# Designing a minibinder for FAM72B

The target was Family with sequence similarity 72 member B (FAM72B), from Electrophorus.

Target sequence: MSTSSFKNKCVSQVNCVYCDSLLCTRGMKAVLLADTEIELFSTDLPPNRTVDFVAGCYSTESCKCKLRDIACLKCGNIVGYHVVAPCKPCLLSCNNGHFWMFNSEAVSTVNRLDASGLNLLLWGDLPELEGSEDESPDSLSEEEYLR

Starting minibinder: PPPPFRKLSFEELLHIYRRVVEVELEERRAAGEPGADGPMSAEELRRFFRSRPAGQLSEEQIERLVAAIAAQ

Here is the predicted structure of the unmutated complex.
């Protein structure tokens, strides 16, 4: 799926399924490239006020991406993961460029409405985030997480 | 109706639950609750952790977390 096709995806509000706290206001429904049965909600906005990392960086068997699980700061349950350092093949094949993932089984979601309240809010309607980046930020910072 | 996701080490639980306690105290301060300017006592921590969603923490895990967090 091309990047232009993402413009028509709905923007979701994402809440922790366990305690209902708001995790993210810019969620995009997606499936995991390596296993399309795994449904996720990805975001381009780091949820650093609502989640924190679980210790232990790991890699998947299917690729050498460096990942860290994230947990809800209200209740402590794991809700997803962050791609700390994408491997080069995944970066080159990445289709939406998001590095924060919520597992669909750990969250509840609602599609957001536009300003009129009559239509679904779409990704193409969102303003570009400040400092739109040509490359993944912190792709070289994986070593700093070993502490 | 997901089950608890995964088995976490004590170090992982302690890391997360220190932050969870900090967030709770910040919320209590914002709400004007008396005593929120200081740390929770061991008994307050026990009550707080027992109030978290069921199936996440065992009583053994709660006592270990309380001991580690109350020691600051």
């Amino acid at each position: 799926m091309s990047t232009s096709s993402f413009k028509n995806k709905c923007v979701s509000q994402v809440n922790c399924v366990y305690c209902d706290s708001l995790l993210c206001t810019r969620g995009m429904k997606a499936v995991l490239l390596a296993d399309t049965e795994i449904e996720l909600f990805s975001t381009d906005l780091p949820p650093n006020r609502t989640v924190d990392f679980v210790a232990g960086c790991y890699s998947t068997e299917s690729c050498k991406c460096k990942l860290r699980d994230i947990a809800c700061l209200k209740c402590g349950n794991i809700v997803g993961y962050h791609v700390v350092a994408p491997c080069k093949p995944c970066l080159l094949s990445c289709n939406n460029g998001h590095f924060w993932m919520f597992n669909s089984e750990a969250v509840s979601t609602v599609n957001r409405l536009d300003a009129s309240g009559l239509n679904l809010l779409l990704w193409g309607d969102l303003p570009e985030l400040e400092g739109s980046e040509d490359e993944s930020p912190d792709s070289l910072s994986e070593e700093e997480y070993l502490r | 109706p997901p089950p608890p996701f995964r088995k976490l080490s004590f170090e992982e639980l302690l890391h997360i639950y220190r932050r969870v306690v900090e967030v709770e105290l910040e919320e209590r301060r914002a709400a004007g609750e008396p005593g929120a300017d200081g740390p929770m006592s061991a008994e307050e921590l026990r009550r707080f952790f027992r109030s978290r969603p069921a199936g996440q923490l065992s009583e053994e895990q709660i006592e270990r977390l309380v001991a580690a967090i109350a020691a600051q």

Every structure and outcome here, and so every claim about binding, was predicted by computation rather than measured.

## The N-terminal loop and helix 1

Let's begin with F5W, Y17W and R19F, which gave reason to expect much weaker binding than the starting design, our first incumbent. The binder's F5 had grazed target I78 and N103, Y17 had hydrogen-bonded to the backbone of target C75, and R19 had formed a salt bridge with target D52. Phenylalanine cannot supply that charge, but with no reliable complex to inspect, the cause stayed open.

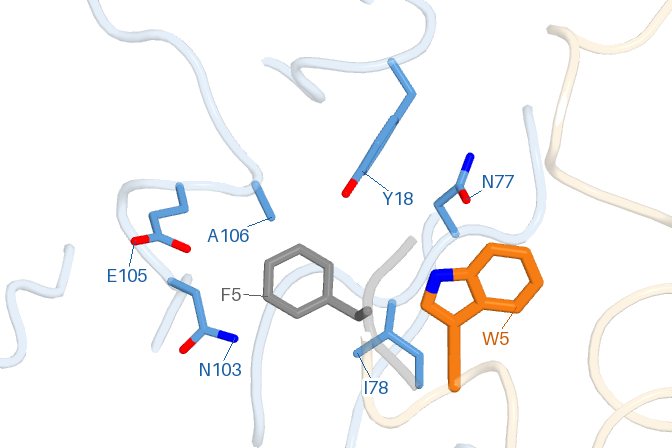
F5W, laid onto the earlier pose near target I78 and N103, with the old side chain gray, the new one orange and target residues blue. Dashes in these pictures mark polar contacts in a single prediction; the text counts only contacts that most of the models share.

With R6Y, Y17W and E27K, predicted affinity fell sharply. The binding mode was again uncertain. The binder's E27 had paired with target K74, so a lysine there may have been repelled. Both variants so far shared Y17W, but neither isolated it.

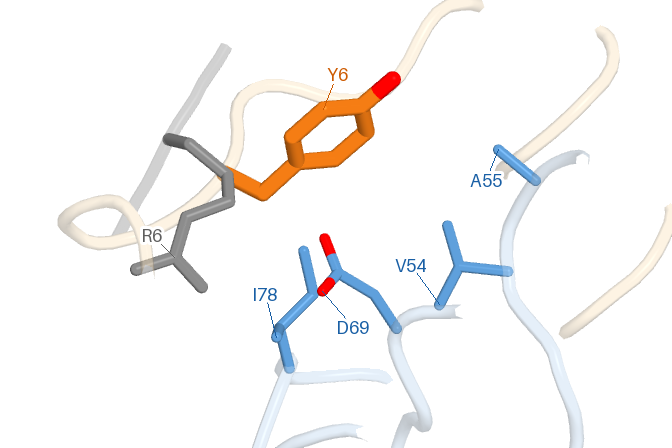
R6Y, with target D69 and I78.

Together, R6Q, V23A and Q56V were likely a major setback. Q6 lost a faint contact with target D69, the small A23 hardly reached target L73, and V56 still touched target N77 but could not keep glutamine's hydrogen bond.

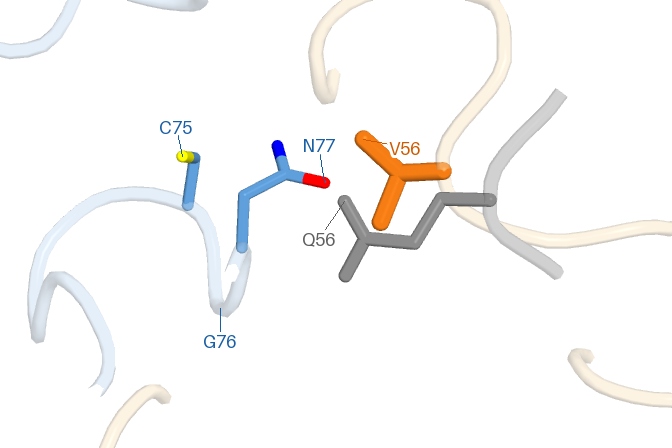
Q56V, with target G76 and N77.

There was reason to expect that E12K, in helix 1, weakened binding. Lysine lay against target V54 and A55 just as glutamate had, so the contacts did not explain the loss.

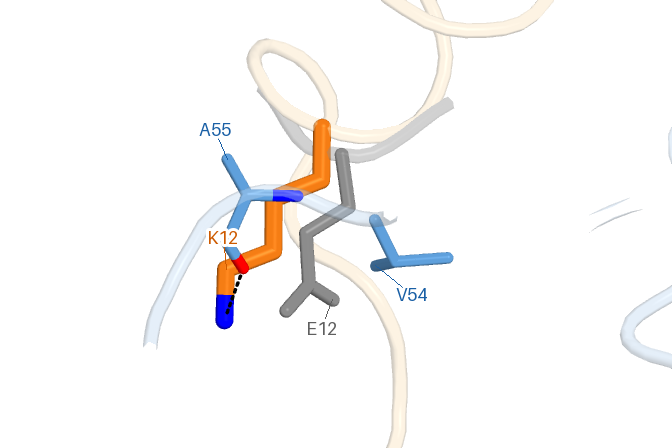
E12K, with target V54 and A55.

## The loop around binder positions 52 to 56

After R52Q, predicted affinity held, and the incumbent stayed. Arginine had only brushed target K74 and C75. Glutamine made a hydrogen bond to the K74 backbone, with no evident benefit.

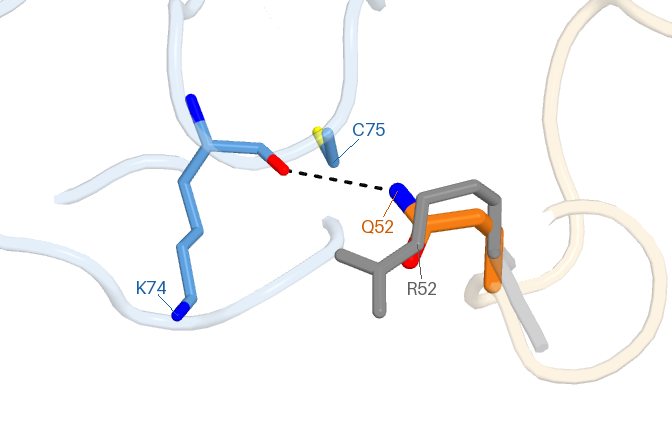
R52Q, with target K74 and C75.

The combination of F5M, R19E and V23I was likely a severe setback. M5 found no lasting contact, while I23 stayed against target L73. E19 put a negative charge beside target D52, trading a salt bridge for repulsion, a plausible contributor to the loss.

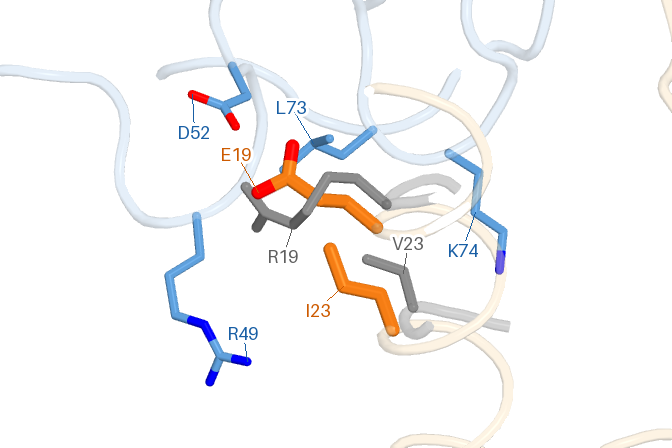
R19E and V23I, with target D52 and L73.

P39R, A54S and G55Q gave reason to expect stronger binding, and this variant became the incumbent. None of the three original residues had held a steady contact, and R39 still did not. But S54 now grazed target N77, and Q55 rested against target Y18. The backbones of binder Q55 and P53 both gained hydrogen bonds to N77. Better seating of this loop may explain the gain, though no mutation could take sole credit.

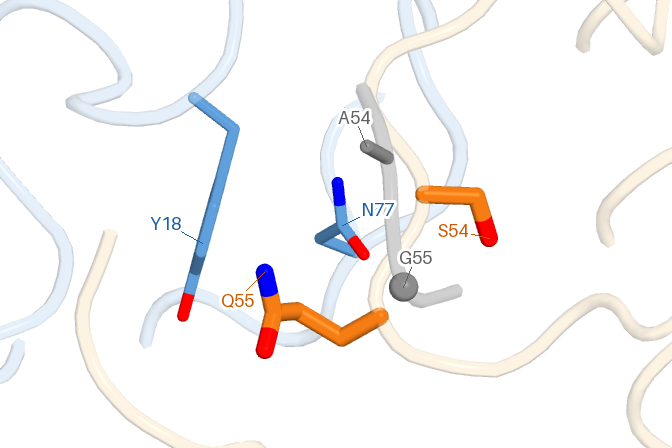
G55Q and A54S, with target Y18 and N77 and the old binder laid onto the new pose.

## Charged contacts and the hydrophobic face

As a result of R6H, predicted affinity decreased. In this incumbent, R6 formed a salt bridge with target D69. Histidine, shorter and mostly neutral, made no steady contact. The pose also shifted, and binder P53 lost its hold on target Y18, C19 and N77. The salt bridge may therefore have helped to position the binder.

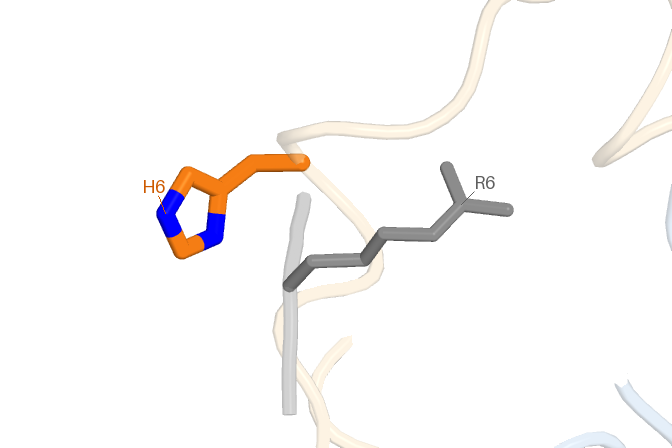
R6H, with the old binder laid onto the new pose and no target residue close enough to draw.

E24K was likely a step backward. The helix 1 glutamate had only skimmed target K74, and lysine lost even that. Binder Y17, P53 and Q55 also gave up some packing. Perhaps a positive charge was unwelcome so near the target's lysine.

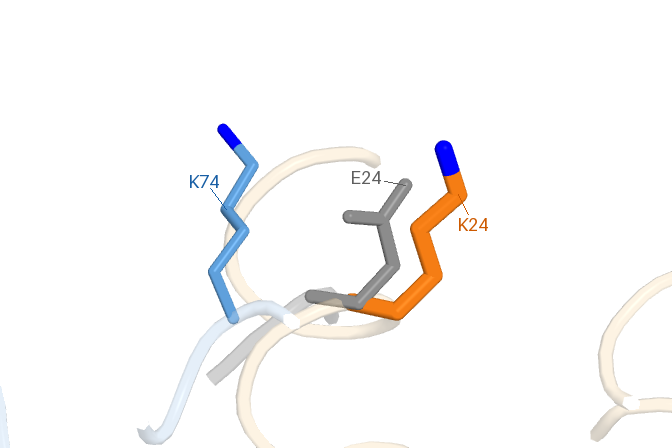
E24K, with target K74.

There was reason to expect that L8V, I16H and V20D weakened binding greatly. No trustworthy pose emerged. The binder's L8 had lain against target V54 and I78, I16 against V54, A71 and G76, and V20 against L73. Shrinking one hydrophobic side chain and making the others polar or charged probably spoiled that fit.

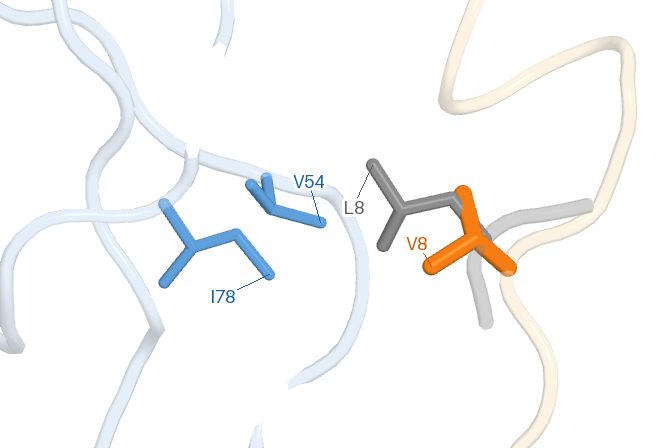
L8V, laid onto the earlier pose, with target V54 and I78.

With P2R, F5R and Q55K, predicted affinity dropped. Binder position 2 moved from target E105 to L32 and I38, while K55 kept glutamine's contacts. F5 had by now settled against target I78, N103 and A106, and arginine abandoned that patch, perhaps because its charge suited it poorly.

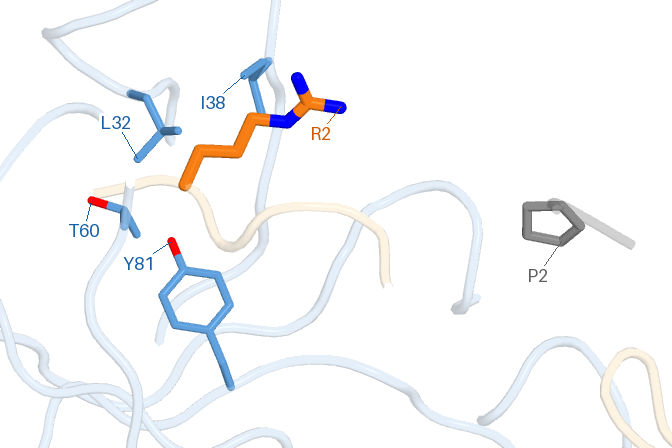
P2R, with target L32 and I38 and the old binder laid onto the new pose.

F5A, R19K and P53Q were likely a large setback. K19 preserved the salt bridge with target D52, but A5 no longer reached the I78 patch. Q53 gave up proline's contacts with target Y18, C19 and C75, along with its backbone hydrogen bond to N77. Lost packing in both loops seemed the likelier cause.

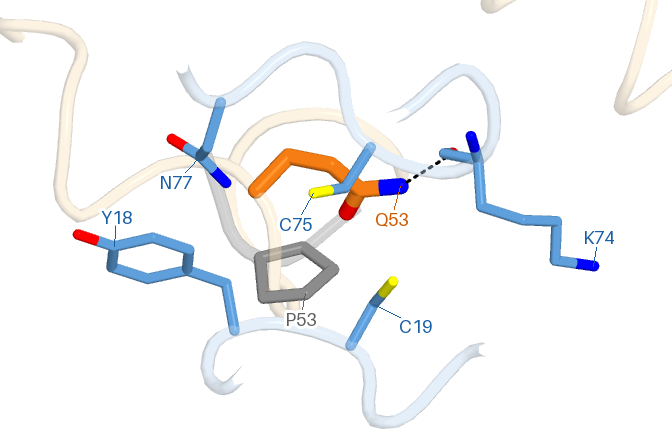
P53Q, with target Y18, C19, C75 and N77.

## The target surface from K74 to V79

F5L, Y17F and A68E gave reason to expect tighter binding, and all three entered the incumbent. L5 kept phenylalanine's partners and also reached target V79. F17 remained against target C75 and G76 without tyrosine's hydrogen bond, suggesting that the hydroxyl was dispensable. E68, in helix 3, had no steady target contact. Binder P3 and H15 gained hydrogen bonds to target Y18 and F53, respectively, while P53 lost contacts. Leucine's fit offered a tempting explanation, but it was not tested alone.

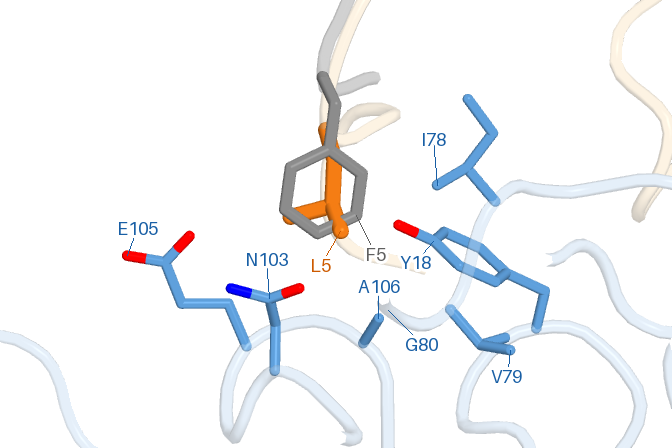
F5L, with target I78, V79, N103 and A106.

As a result of L5G, I16V and R19Y, predicted affinity fell steeply. The complex could not be placed with confidence. Glycine removed the side chain covering target I78 and V79, valine shortened the one against target A71, and tyrosine lacked the charge to pair with target D52. Any of these could have mattered.

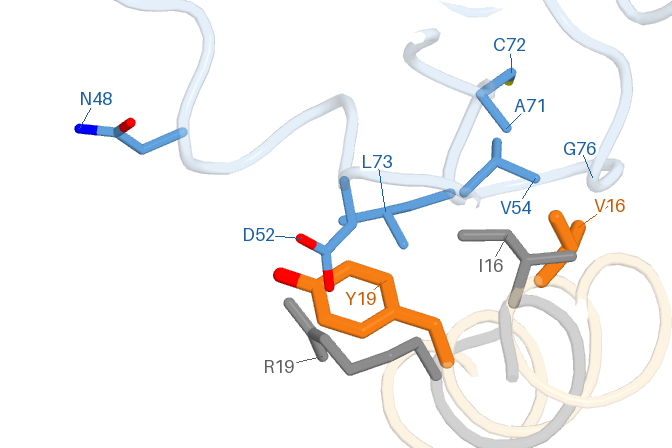
I16V and R19Y, laid onto the earlier pose, with target D52, A71 and L73.

P3K, R6Y and E24L were likely a serious setback. K3 lost the backbone hydrogen bond to target Y18, Y6 lost the salt bridge with target D69, and L24 no longer brushed target K74. The pose shifted and binder P2 left target V17 and Y18, suggesting that the N-terminal loop had come loose.

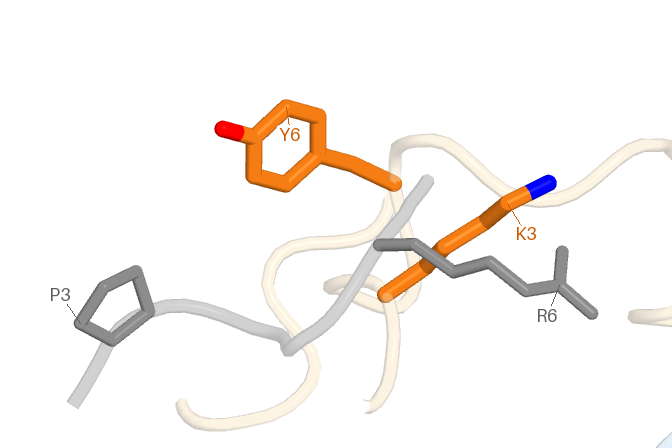
R6Y and P3K, with the old binder laid onto the new pose and no target residue close enough to draw.

There was reason to expect far weaker binding from P4A, F17P and V23R. A4 lost a light touch on target Y18, P17 lost the ring's contacts with target C75 and G76, and R23 only skimmed target L73 and its surroundings. The pose moved as well. Proline tends to break helices and may have distorted helix 1.

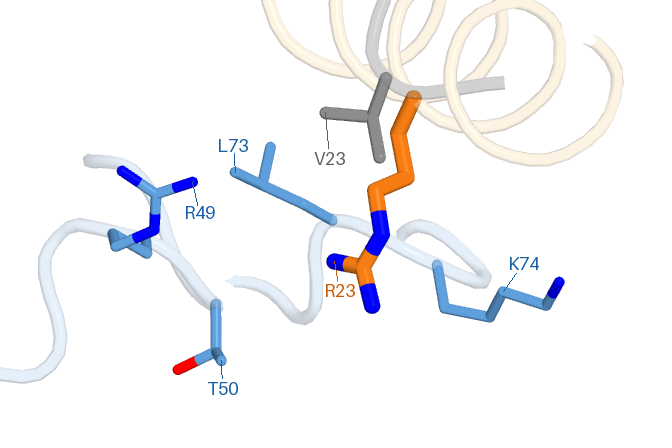
V23R, with target R49, T50, L73 and K74.

With R52D, predicted affinity increased, and the variant became the incumbent. Arginine had been hydrogen-bonding to the backbone of target K74, but that brought two positive charges close together. Aspartate made only light contact with K74, and binder Q56 gained a hydrogen bond to target N77. Relief of repulsion may have helped, although neutral glutamine had brought no gain in the starting design. The negative charge itself, or the altered loop around it, may have made the difference.

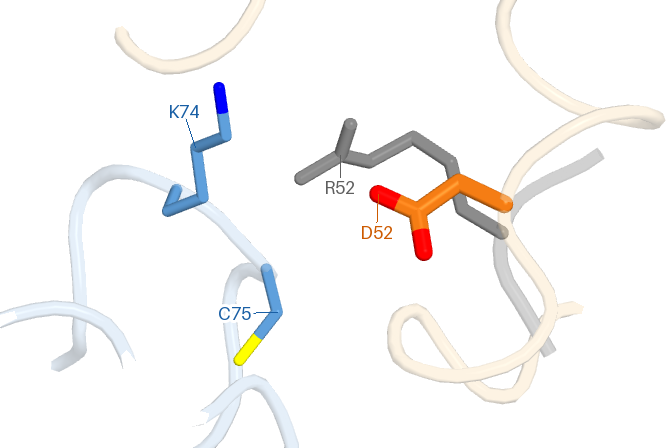
R52D, with target K74 and C75.

## What this target wants

The best design overall carried F5L, Y17F, P39R, R52D, A54S, G55Q and A68E. It was predicted to bind far better than the start, with a confidently modelled interface.

Final sequence: PPPPLRKLSFEELLHIFRRVVEVELEERRAAGEPGADGRMSAEELRRFFRSDPSQQLSEEQIERLVAEIAAQ

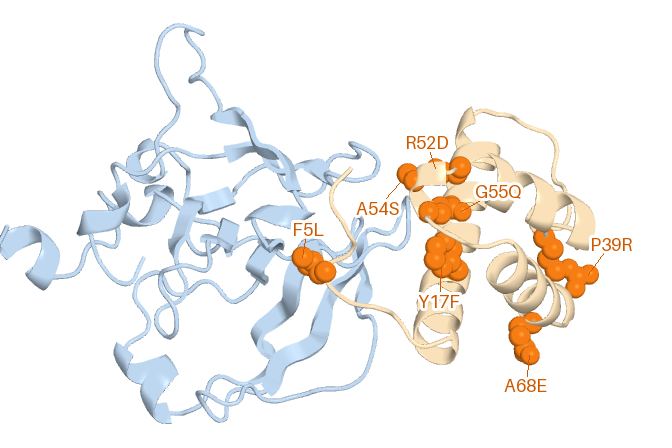
The whole final complex, with the target pale blue, the binder pale orange and side chains that differ from the start as orange spheres.

The predictions favored a hydrophobic core: binder L5 and L8 against target I78, I16 against A71, F17 against C75 and G76, and V20 and V23 against L73. Around it, they favored complementary charges, with binder R6 facing target D69, R19 facing D52, and acidic residues at binder positions 24, 27 and 52 near K74. Glutamate also outperformed lysine at position 12.

Further contacts came from binder P2 and P3 beside target Y18, H15 at the backbone of target F53, and the loop holding S54, Q55 and Q56, which hydrogen-bonded to target N77.

The predictions argued against tiny or charged residues in the core, proline within helix 1, and like charges facing target D52 or K74. Much of that evidence came from combined mutations, so the overall pattern was firmer than the verdict on any one substitution.